Engineer: The target is an HTH LytTR-type domain-containing protein from Enterococcus, and the binder is a nanobody. Here are the starting sequences.
Target: MHINFTWVKEKAINEIDIFANPENEARLLHIEKQLQQEQELLAIDPKNNRSVKLSLNQILSFETLGHLVKVTLLDQKSYILQKRLKELTALESQNFYRINNSQILNLNCIQSFQLGEHARLEVHTQTASIYVVSRHYAKNIKEKLSCSNN
Starting nanobody: QVQLQESGGGLVQAGGSLRLSCAASGRTFSDYFMGWFRKAPGKEREFVAAISWSGDYTYYADSVKGRFAFSRDNAKNTVYLQMNSLKPEDTAVYYCVAQNSNAVQLTRADDYSYWGQGTQVTVSS

Structure prediction before any mutation:
Amino acid sequence: MHINFTWVKEKAINEIDIFANPENEARLLHIEKQLQQEQELLAIDPKNNRSVKLSLNQILSFETLGHLVKVTLLDQKSYILQKRLKELTALESQNFYRINNSQILNLNCIQSFQLGEHARLEVHTQTASIYVVSRHYAKNIKEKLSCSNN
Amino acid sequence: QVQLQESGGGLVQAGGSLRLSCAASGRTFSDYFMGWFRKAPGKEREFVAAISWSGDYTYYADSVKGRFAFSRDNAKNTVYLQMNSLKPEDTAVYYCVAQNSNAVQLTRADDYSYWGQGTQVTVSS
């Protein structure tokens, strides 16, 4: 199997185009699954204190909880991450961005947004949650949401 | 702190309409997400509707979508729930709720810190 890489600066970081003969479909589906599995976090279920692996595509938000982080999933279940919010900045490559001093939000889950009062941004998720993007972060988040069609 | 007072409940025949009001007092009303929950006997509290602080985003439970309309008047510190085409299953105590945090899961009762005392709505068959 020969693999060639072509780097396109205009391609969104969260997008990969694969061009292949259709006979490789099953192999490429396995590769896609492996790429998704590389993006997991180890968290704690607060109900039973067991360790749980969470896929990033299941995660809606991170929020400070004292010296820990609360992880909320798309199904509204919550878990505890033994990290600080600042240790999660690497997840920006997966479209998770700080939206205020206490929260990081998965921008892939946003259905709509609008400018609110005092230069804040109101974002509406697919899970019937609303998040407030503070003035400090609002311009950057608005630009990322407006560029999602690129 | 905010204090919430509901009004406008009562007895109505099926197919009828009621308009609930919730007056807020205290700190800046325009910073609050507002909502309505209801509790029927023997049931848990059920989400009915929510409205963002701007009033530009409203969200409804599937059971009331198309029949109920939620609005706010920030000049009067009041929200309104227009309930049309009422059904016997809409019978409940209706609670006005509020929250001013940086995030609200609109359908989760525990995300709202401020609750009114409730107003009874009874829909006869």
How does the starting design sit?

Analyst: It lies against the target's strands. The structures and outcomes are computed, not measured, so any effect on binding I describe is a computational prediction.

In the model, the nanobody's CDR3 runs alongside a target strand: the backbones of Asn102, Val104 and Leu106 hydrogen-bond with those of the target's Val132, Ile130 and Ala128. CDR2 covers the neighbouring surface, where Trp53 touches the target's Gly116, Arg120, Glu122 and Val132, and Tyr57 touches His124 and Ile130. From CDR1, Phe33 rests on Ile130 and Val132, while Asp31 forms a salt bridge with Arg120 but lies close to the like-charged Glu117.

Engineer: Before I order Y57F with S101Y, does the pair hurt binding to the target?

Analyst: Yes, predicted binding suffers badly, so the starting design remains the template. Tyr57, in CDR2, touches the target's His124 and Ile130; Ser101, in CDR3, only grazes Val132. The model finds no reliable placement for the variant, so there are no new contacts to compare. Tyrosine at 101 is much bulkier than serine and may not fit, but the pair doesn't show which substitution is at fault.

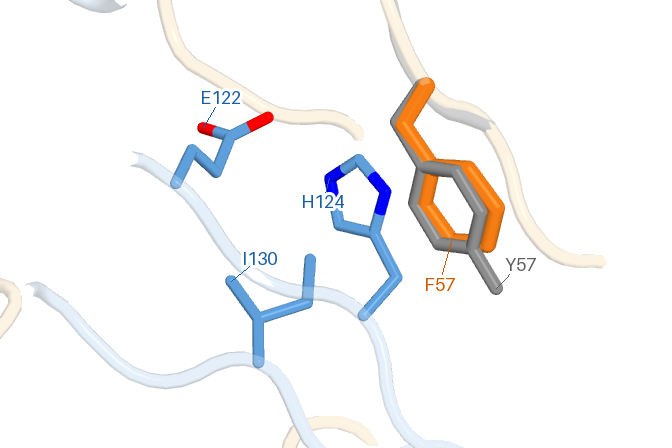
Y57F laid onto the earlier design's pose, with the old side chain in gray, the new one in orange and the target's Glu122, His124 and Ile130 in blue. These views use one predicted model apiece and draw its polar contacts as dashes; only those that persist from model to model count as bonds in the text.

Engineer: Suppose the template acquires Y57F and A103L instead. Which direction does binding move?

Analyst: Downward, by a large predicted margin, and the template is unchanged. Ala103 is a small CDR3 residue resting on the target's Tyr131. Again the model gives no dependable placement. Leucine's extra bulk at 103 is a possible cause, but Y57F is present too, so the blame can't be assigned.

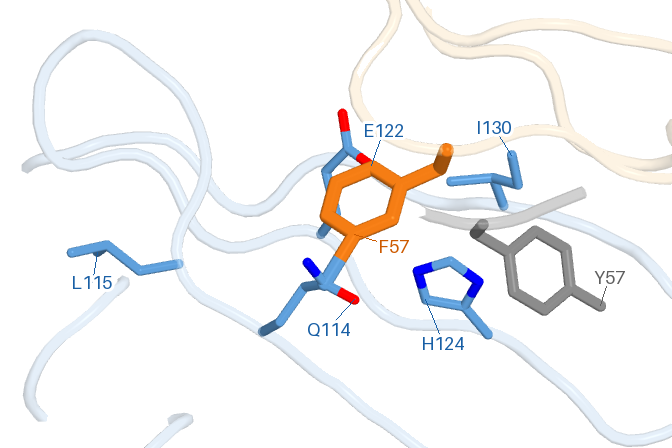
Y57F beside the target's Gln114, Leu115, Glu122, His124 and Ile130.

Engineer: Does the variant with A103S and L106I bind better or worse than the template?

Analyst: Better, according to the prediction, and both substitutions carry forward. Ser103 keeps Ala103's contact with the target's Tyr131 and adds a hydrogen bond to Gln103. Ile106 keeps Leu106's backbone bond with Ala128 and its contacts with Ala128 and Ile130. The likely gain is a small polar group meeting a polar neighbour at 103, though L106I may contribute. Around them, Ser54 switches its hydrogen bond from Gln114 to Glu122, and the framework residue Asn74 gains one to Glu117.

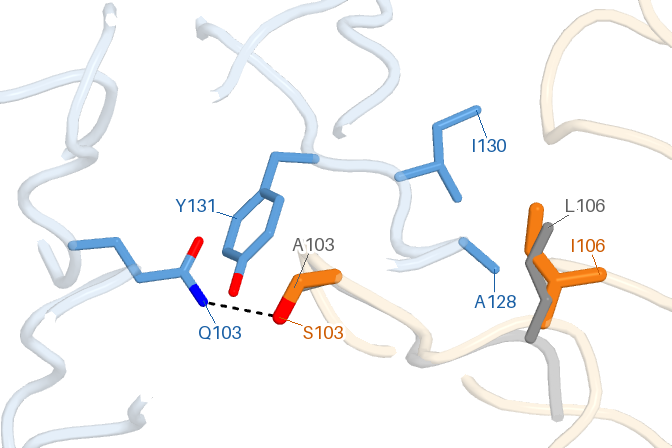
L106I and A103S beside the target's Gln103, Ala128, Ile130 and Tyr131.

Engineer: I'd like to know whether S103A with R108S tends to improve or spoil binding.

Analyst: It tends to spoil it, and the predicted loss is large; the template keeps Ser103 and Arg108. S103A removes the hydroxyl that bonds to the target's Gln103, while Arg108, also in CDR3, has only a marginal contact with Gln76. Losing that polar group may matter, but with no trustworthy placement for the variant, the contacts don't explain so big a drop.

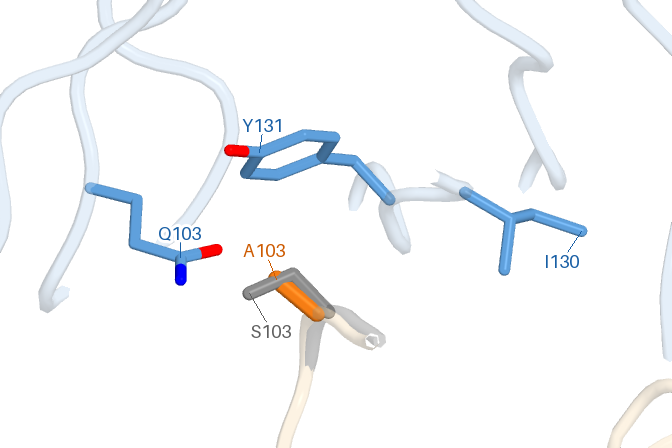
S103A beside the target's Gln103, Ile130 and Tyr131.

Engineer: Which direction does affinity move with S30R and Y57E?

Analyst: Downward, in the prediction, so neither is kept. Arg30, in CDR1, does gain a salt bridge with the target's Glu117. At 57, however, glutamate keeps the contact with Gln114 and loses the one with His124. Ser52 and Ser54 also lose their hydrogen bonds to Glu122. A plausible reason is that Y57E brings a negative charge into a region that already holds the target's Glu122.

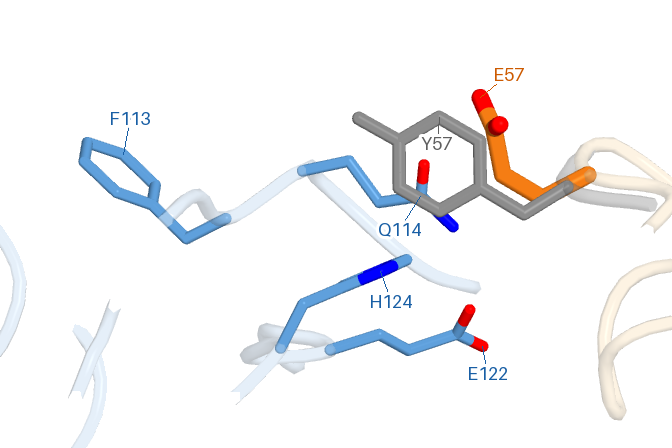
Y57E beside the target's Phe113, Gln114, Glu122 and His124.

Engineer: Next on the order sheet is F33A with Q105D. Does it hurt binding?

Analyst: Yes, predicted binding drops, and the template stands. Phe33 rests on the target's Ile130; alanine there has no lasting contact. In CDR3, Asp105 still touches Gln76, as Gln105 does. Asn74 loses its bond to Glu117, while Asp56 gains one to Gln114. The missing aromatic ring at 33 is the clearest loss, though the new charge at 105 could also contribute.

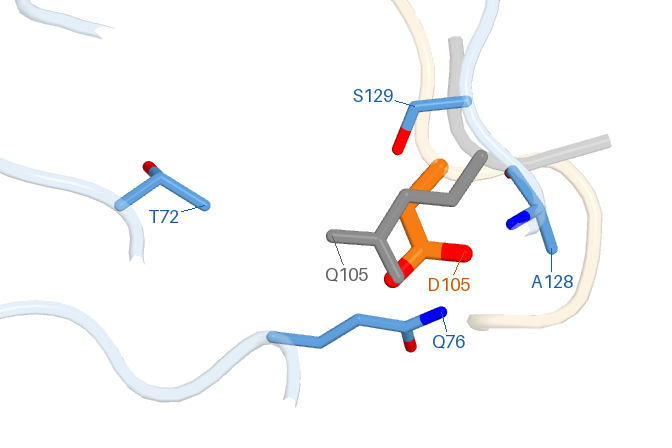
Q105D beside the target's Thr72, Gln76, Ala128 and Ser129.

Engineer: If the template takes on Y57Q and V104Y, where does binding go?

Analyst: Down, most likely, so the template doesn't change. Gln57 still touches the target's His124 but no longer Gln114. Tyr104 keeps the CDR3 backbone bond with Ile130 and adds side-chain contact with it. Nearby, Ser52 trades its bond to Glu122 for one to Gln114, and Trp53 leaves Ile130 for Gly116. Losing the aromatic ring at 57 may outweigh the extra contact at 104, but the two changes aren't separated.

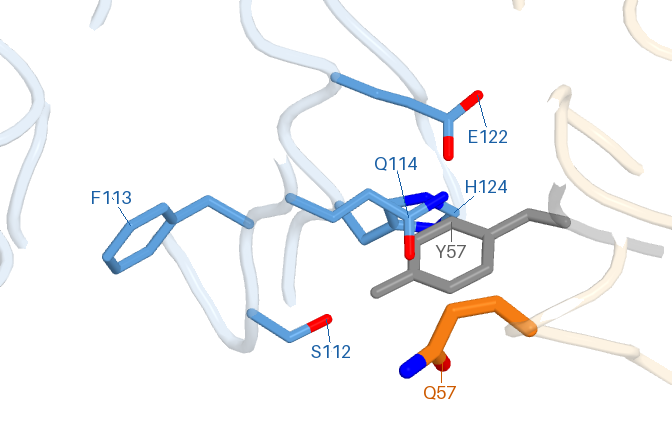
Y57Q beside the target's Ser112, Phe113, Gln114, Glu122 and His124.

Engineer: Is the S101R and V104I variant better or worse than the template?

Analyst: Neither; predicted binding is about the same, and the substitutions are not carried forward. Residue 101 has no lasting target contact as serine or as arginine. Ile104 keeps Val104's backbone bond with the target's Ile130. Valine and isoleucine are similar greasy side chains, which fits the flat result. The one listed loss is Asn74's bond to Glu117.

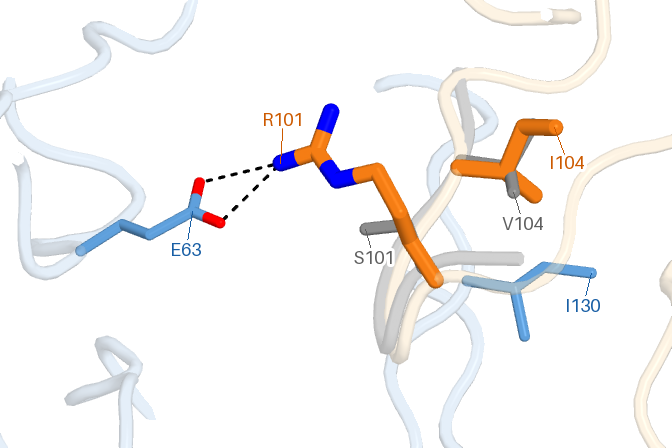
V104I and S101R beside the target's Glu63 and Ile130.

Engineer: Does D56V together with S113D tend to improve or spoil binding?

Analyst: It tends to improve it, by prediction, and both substitutions join the template. Asp56, in CDR2, makes only slight contact with the target's Gln114 and Leu115, whereas Val56 rests on Gln114 and Glu122. Residue 113, in CDR3, has no steady target contact before or after. Removing a negative charge near Glu122 is a reasonable explanation, though S113D isn't tested alone. Tyr57 also gains contact with Phe113 and a side-chain hydrogen bond to the backbone of Ser112.

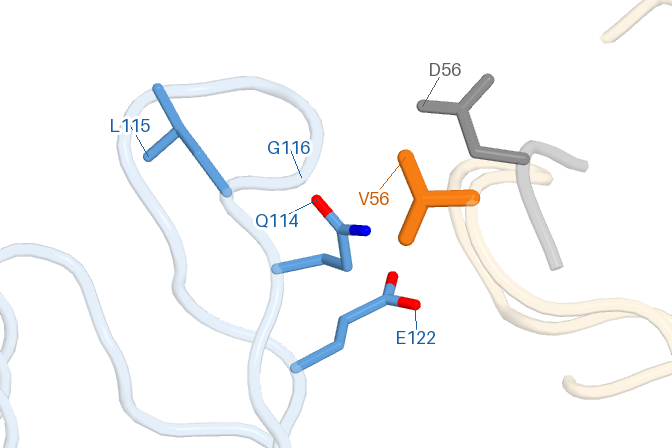
D56V beside the target's Gln114, Leu115, Gly116 and Glu122.

Engineer: Which way does affinity move with S30Q and Y59L?

Analyst: Downward, with a large predicted loss, so the template holds. Tyr59, in CDR2, hydrogen-bonds to the target's His124 and rests on His124 and Ile130. Ser30 makes only light contact around Glu117, His118 and Arg120. Leucine has neither the hydroxyl nor the ring of Tyr59, which may be costly. The variant has no reliable modelled placement, so S30Q can't be cleared.

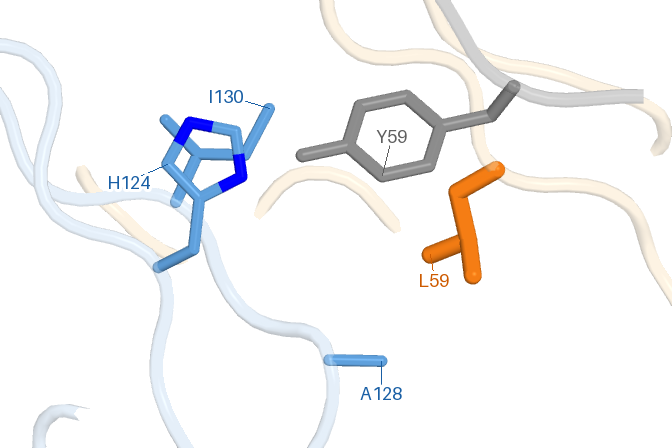
Y59L beside the target's His124, Ala128 and Ile130.

Engineer: Before S54N and N102L go on the order sheet, do they hurt binding?

Analyst: Yes, severely, in the prediction, and neither enters the template. Ser54 is a busy CDR2 residue: it touches the target's Gly116 and Glu117, bonds to the backbone of Glu117, and reaches Glu122 through both side chain and backbone. Asn102, in CDR3, touches Asn100 and Val132 and shares a backbone bond with Val132. N102L puts a greasy side chain beside polar Asn100, a possible mismatch. With no settled placement, the cost can't be divided between the two.

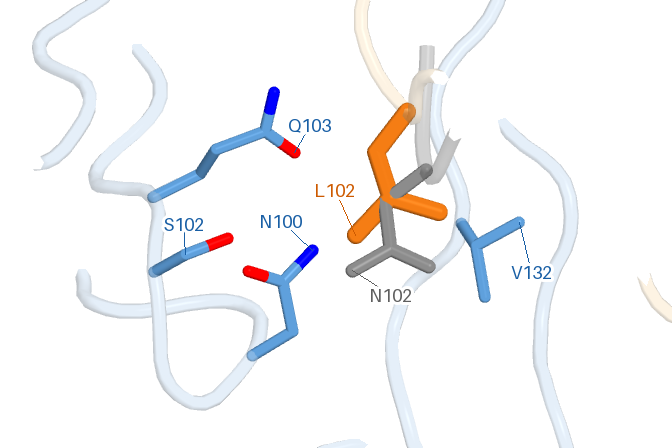
N102L laid onto the earlier design's pose, beside the target's Asn100, Ser102, Gln103 and Val132.

Engineer: In a hypothetical where the template acquires F33M and W53Y, what happens to binding?

Analyst: It falls a long way in the prediction, and the template stays put. Met33 still touches the target's Ile130. Tyr53 keeps Trp53's contacts with Glu122 and Val132 but loses those with Ile130 and Tyr131. Tyrosine's smaller ring may cover too little here, though F33M could add to the loss. Val56 also loses contact with Glu122, and Tyr57 loses its bond to the backbone of Ser112.

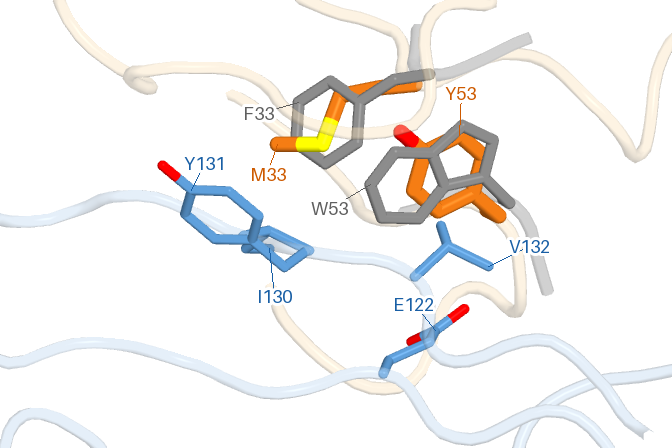
W53Y and F33M beside the target's Glu122, Ile130, Tyr131 and Val132.

Engineer: Would Y57F with Q105H bind better or worse than the template?

Analyst: Better, by prediction, and both are carried forward. Phe57 gives up Tyr57's hydrogen bonds to the target's Ser112 and Phe113 but keeps every side-chain contact: Phe113, Gln114, Glu122, His124 and Ile130. His105 keeps the contact with Gln76 and adds Ala128. The added contact at 105 may help, while the aromatic ring at 57 is preserved. Y57F fares badly in two earlier pairs, so its effect appears to depend on its partner or on the changed template.

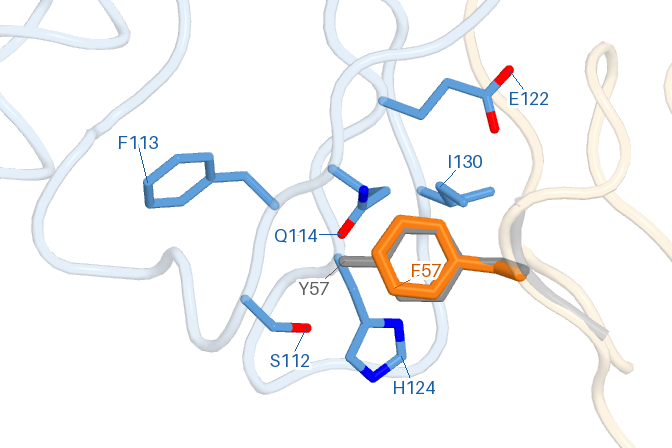
Y57F beside the target's Ser112, Phe113, Gln114, Glu122, His124 and Ile130.

Engineer: Does F33I with S54Y tend to improve or spoil binding?

Analyst: It tends to spoil it, with a large predicted drop; the template is unaltered. Ile33 keeps contact with the target's Ile130. Tyr54 retains the backbone bond to Glu122 and contact with Glu117, but loses the side-chain hydrogen bonds and the contact with Gly116. Phe57 also leaves Ile130, and Tyr59 loses its bond to His124. Tyrosine may simply be too large at 54, although F33I is not excluded as a cause.

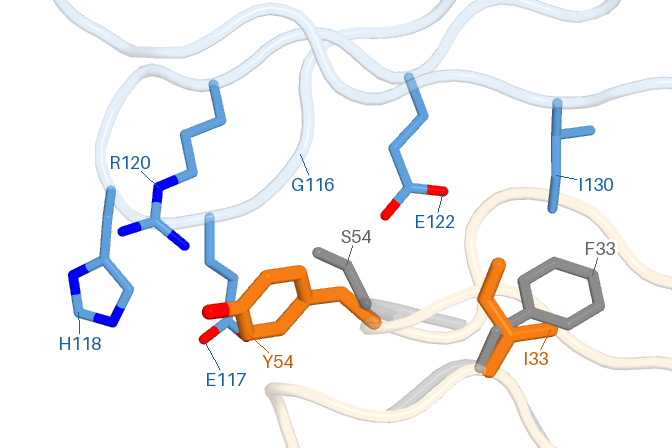
S54Y and F33I beside the target's Gly116, Glu117, His118, Arg120, Glu122 and Ile130.

Engineer: And S54K with F57R: which direction does affinity move?

Analyst: Downward again, by a large predicted margin, so Ser54 and Phe57 remain. On charge alone, lysine and arginine might be expected to suit the target's Glu117 and Glu122. The model nevertheless finds no convincing placement. Losing compact Ser54 and the ring of Phe57 together may cost more than the charges repay, but no contacts are available to confirm it.

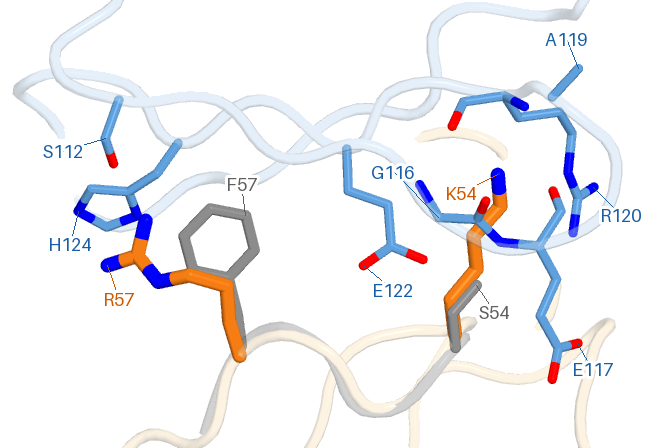
F57R and S54K laid onto the earlier design's pose, beside the target's Ser112, Gly116, Glu117, Ala119, Arg120, Glu122 and His124.

Engineer: Does adding W53Y and H105W hurt binding?

Analyst: Yes, predicted binding is far weaker, and the template is kept. Tyr53 again loses Ile130 and Tyr131, while gaining contact with the target's Arg120. Trp105 spreads over Leu60, Thr72, Gln76, Thr127 and Ser129 but leaves Ala128. Its size may disturb the fit: Ser54 loses its bond to the backbone of Glu117, and Tyr59 loses its bond to His124. More contact at one position doesn't guarantee a better prediction.

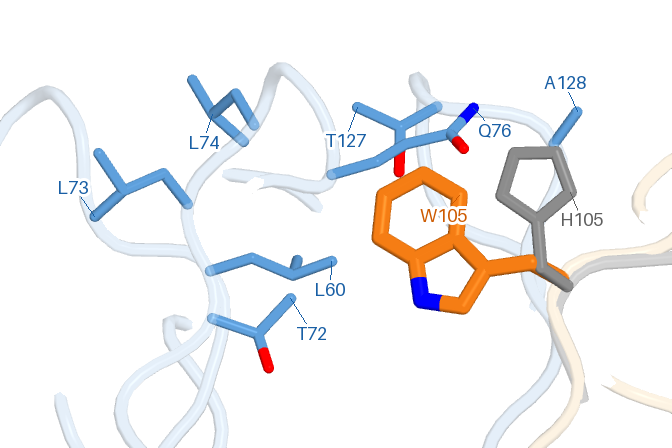
H105W beside the target's Leu60, Thr72, Leu73, Leu74, Gln76, Thr127 and Ala128.

Engineer: Give the template S54G and N102Y. Where does binding head?

Analyst: Sharply downward, in the prediction, so neither is adopted. Gly54 keeps only the backbone bond to the target's Glu122; the contacts with Gly116 and Glu117 and the side-chain hydrogen bonds vanish. Tyr102 keeps Asn102's contact with Asn100 and its backbone bond with Val132, and adds side-chain contact with Val132. The loss of serine's hydroxyl is the likeliest explanation, with N102Y a possible contributor.

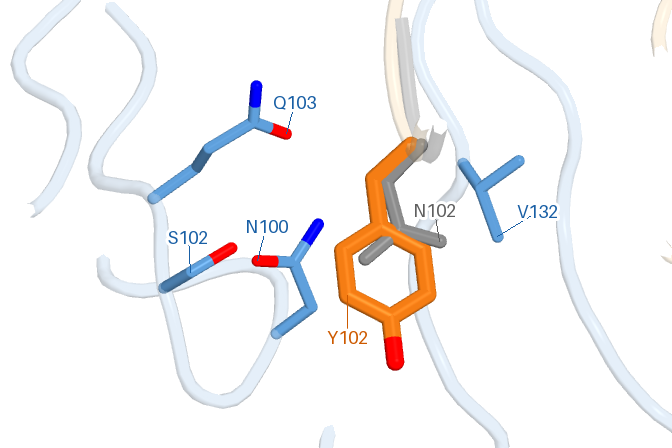
N102Y beside the target's Asn100, Ser102, Gln103 and Val132.

Engineer: Is the variant with N102D and H105Y better or worse than the template?

Analyst: Worse, by a large predicted margin, and the template is retained. Asn102 touches the target's Asn100 and pairs by backbone with Val132; His105 rests on Gln76 and Ala128. N102D adds a negative charge and H105Y a larger ring, but the model gives no dependable placement, so the contacts don't explain the drop.

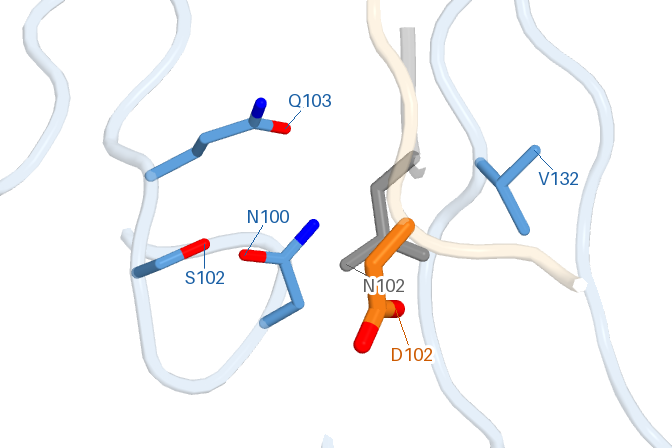
N102D beside the target's Asn100, Ser102, Gln103 and Val132.

Engineer: Which design stands at the end?

Analyst: The template carrying A103S, L106I, D56V, S113D, Y57F and Q105H is the best overall. Its predicted binding is far better than the starting design's, with moderate confidence in the modelled interface.
Final nanobody: QVQLQESGGGLVQAGGSLRLSCAASGRTFSDYFMGWFRKAPGKEREFVAAISWSGVFTYYADSVKGRFAFSRDNAKNTVYLQMNSLKPEDTAVYYCVAQNSNSVHITRADDYDYWGQGTQVTVSS

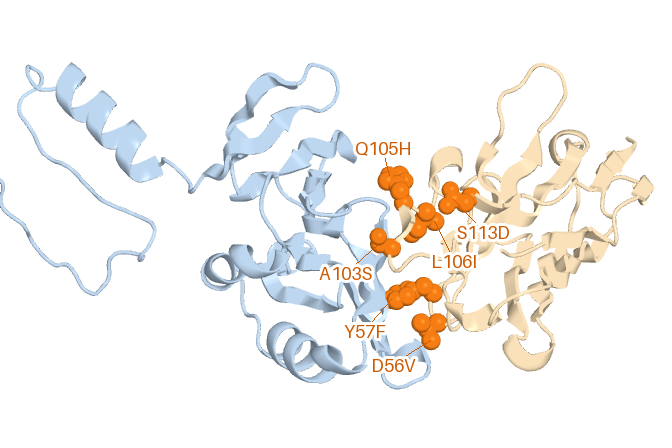
The whole final complex, with the target in pale blue, the binder in pale orange and the side chains that differ from the start as orange spheres.

Engineer: So what does this target want from a binder?

Analyst: The predictions favor a CDR3 backbone that pairs with the target's Ala128, Ile130 and Val132, supported by a close-fitting CDR2. In CDR3, they favor small, polar Ser103 near Gln103 and Tyr131, and His105 over Gln76 and Ala128; aspartate, tryptophan and tyrosine at 105 all appear in losing pairs. Asn102 is best left alone, since leucine, tyrosine and aspartate all accompany large losses. Position 104 tolerates valine or isoleucine, and Ile106 serves well beside Ala128 and Ile130.

In CDR2, keep Trp53 for its broad contact and Ser54 for its small size and hydrogen bonds to Glu117 and Glu122. Every replacement tried at either position falls in a far weaker variant. Position 57 favors an aromatic ring: glutamate, glutamine and arginine all lose, while phenylalanine succeeds only alongside Q105H. Val56 suits the surface by Gln114 and Glu122, and Tyr59 is worth keeping for His124 and Ile130. In CDR1, Phe33 is the safest choice against Ile130.

Avoid adding negative charge near Glu122, bulk at 54, or a smaller ring at 53. Because the substitutions come in pairs, these are leanings, not isolated effects, and whether any of these designs really binds remains unknown.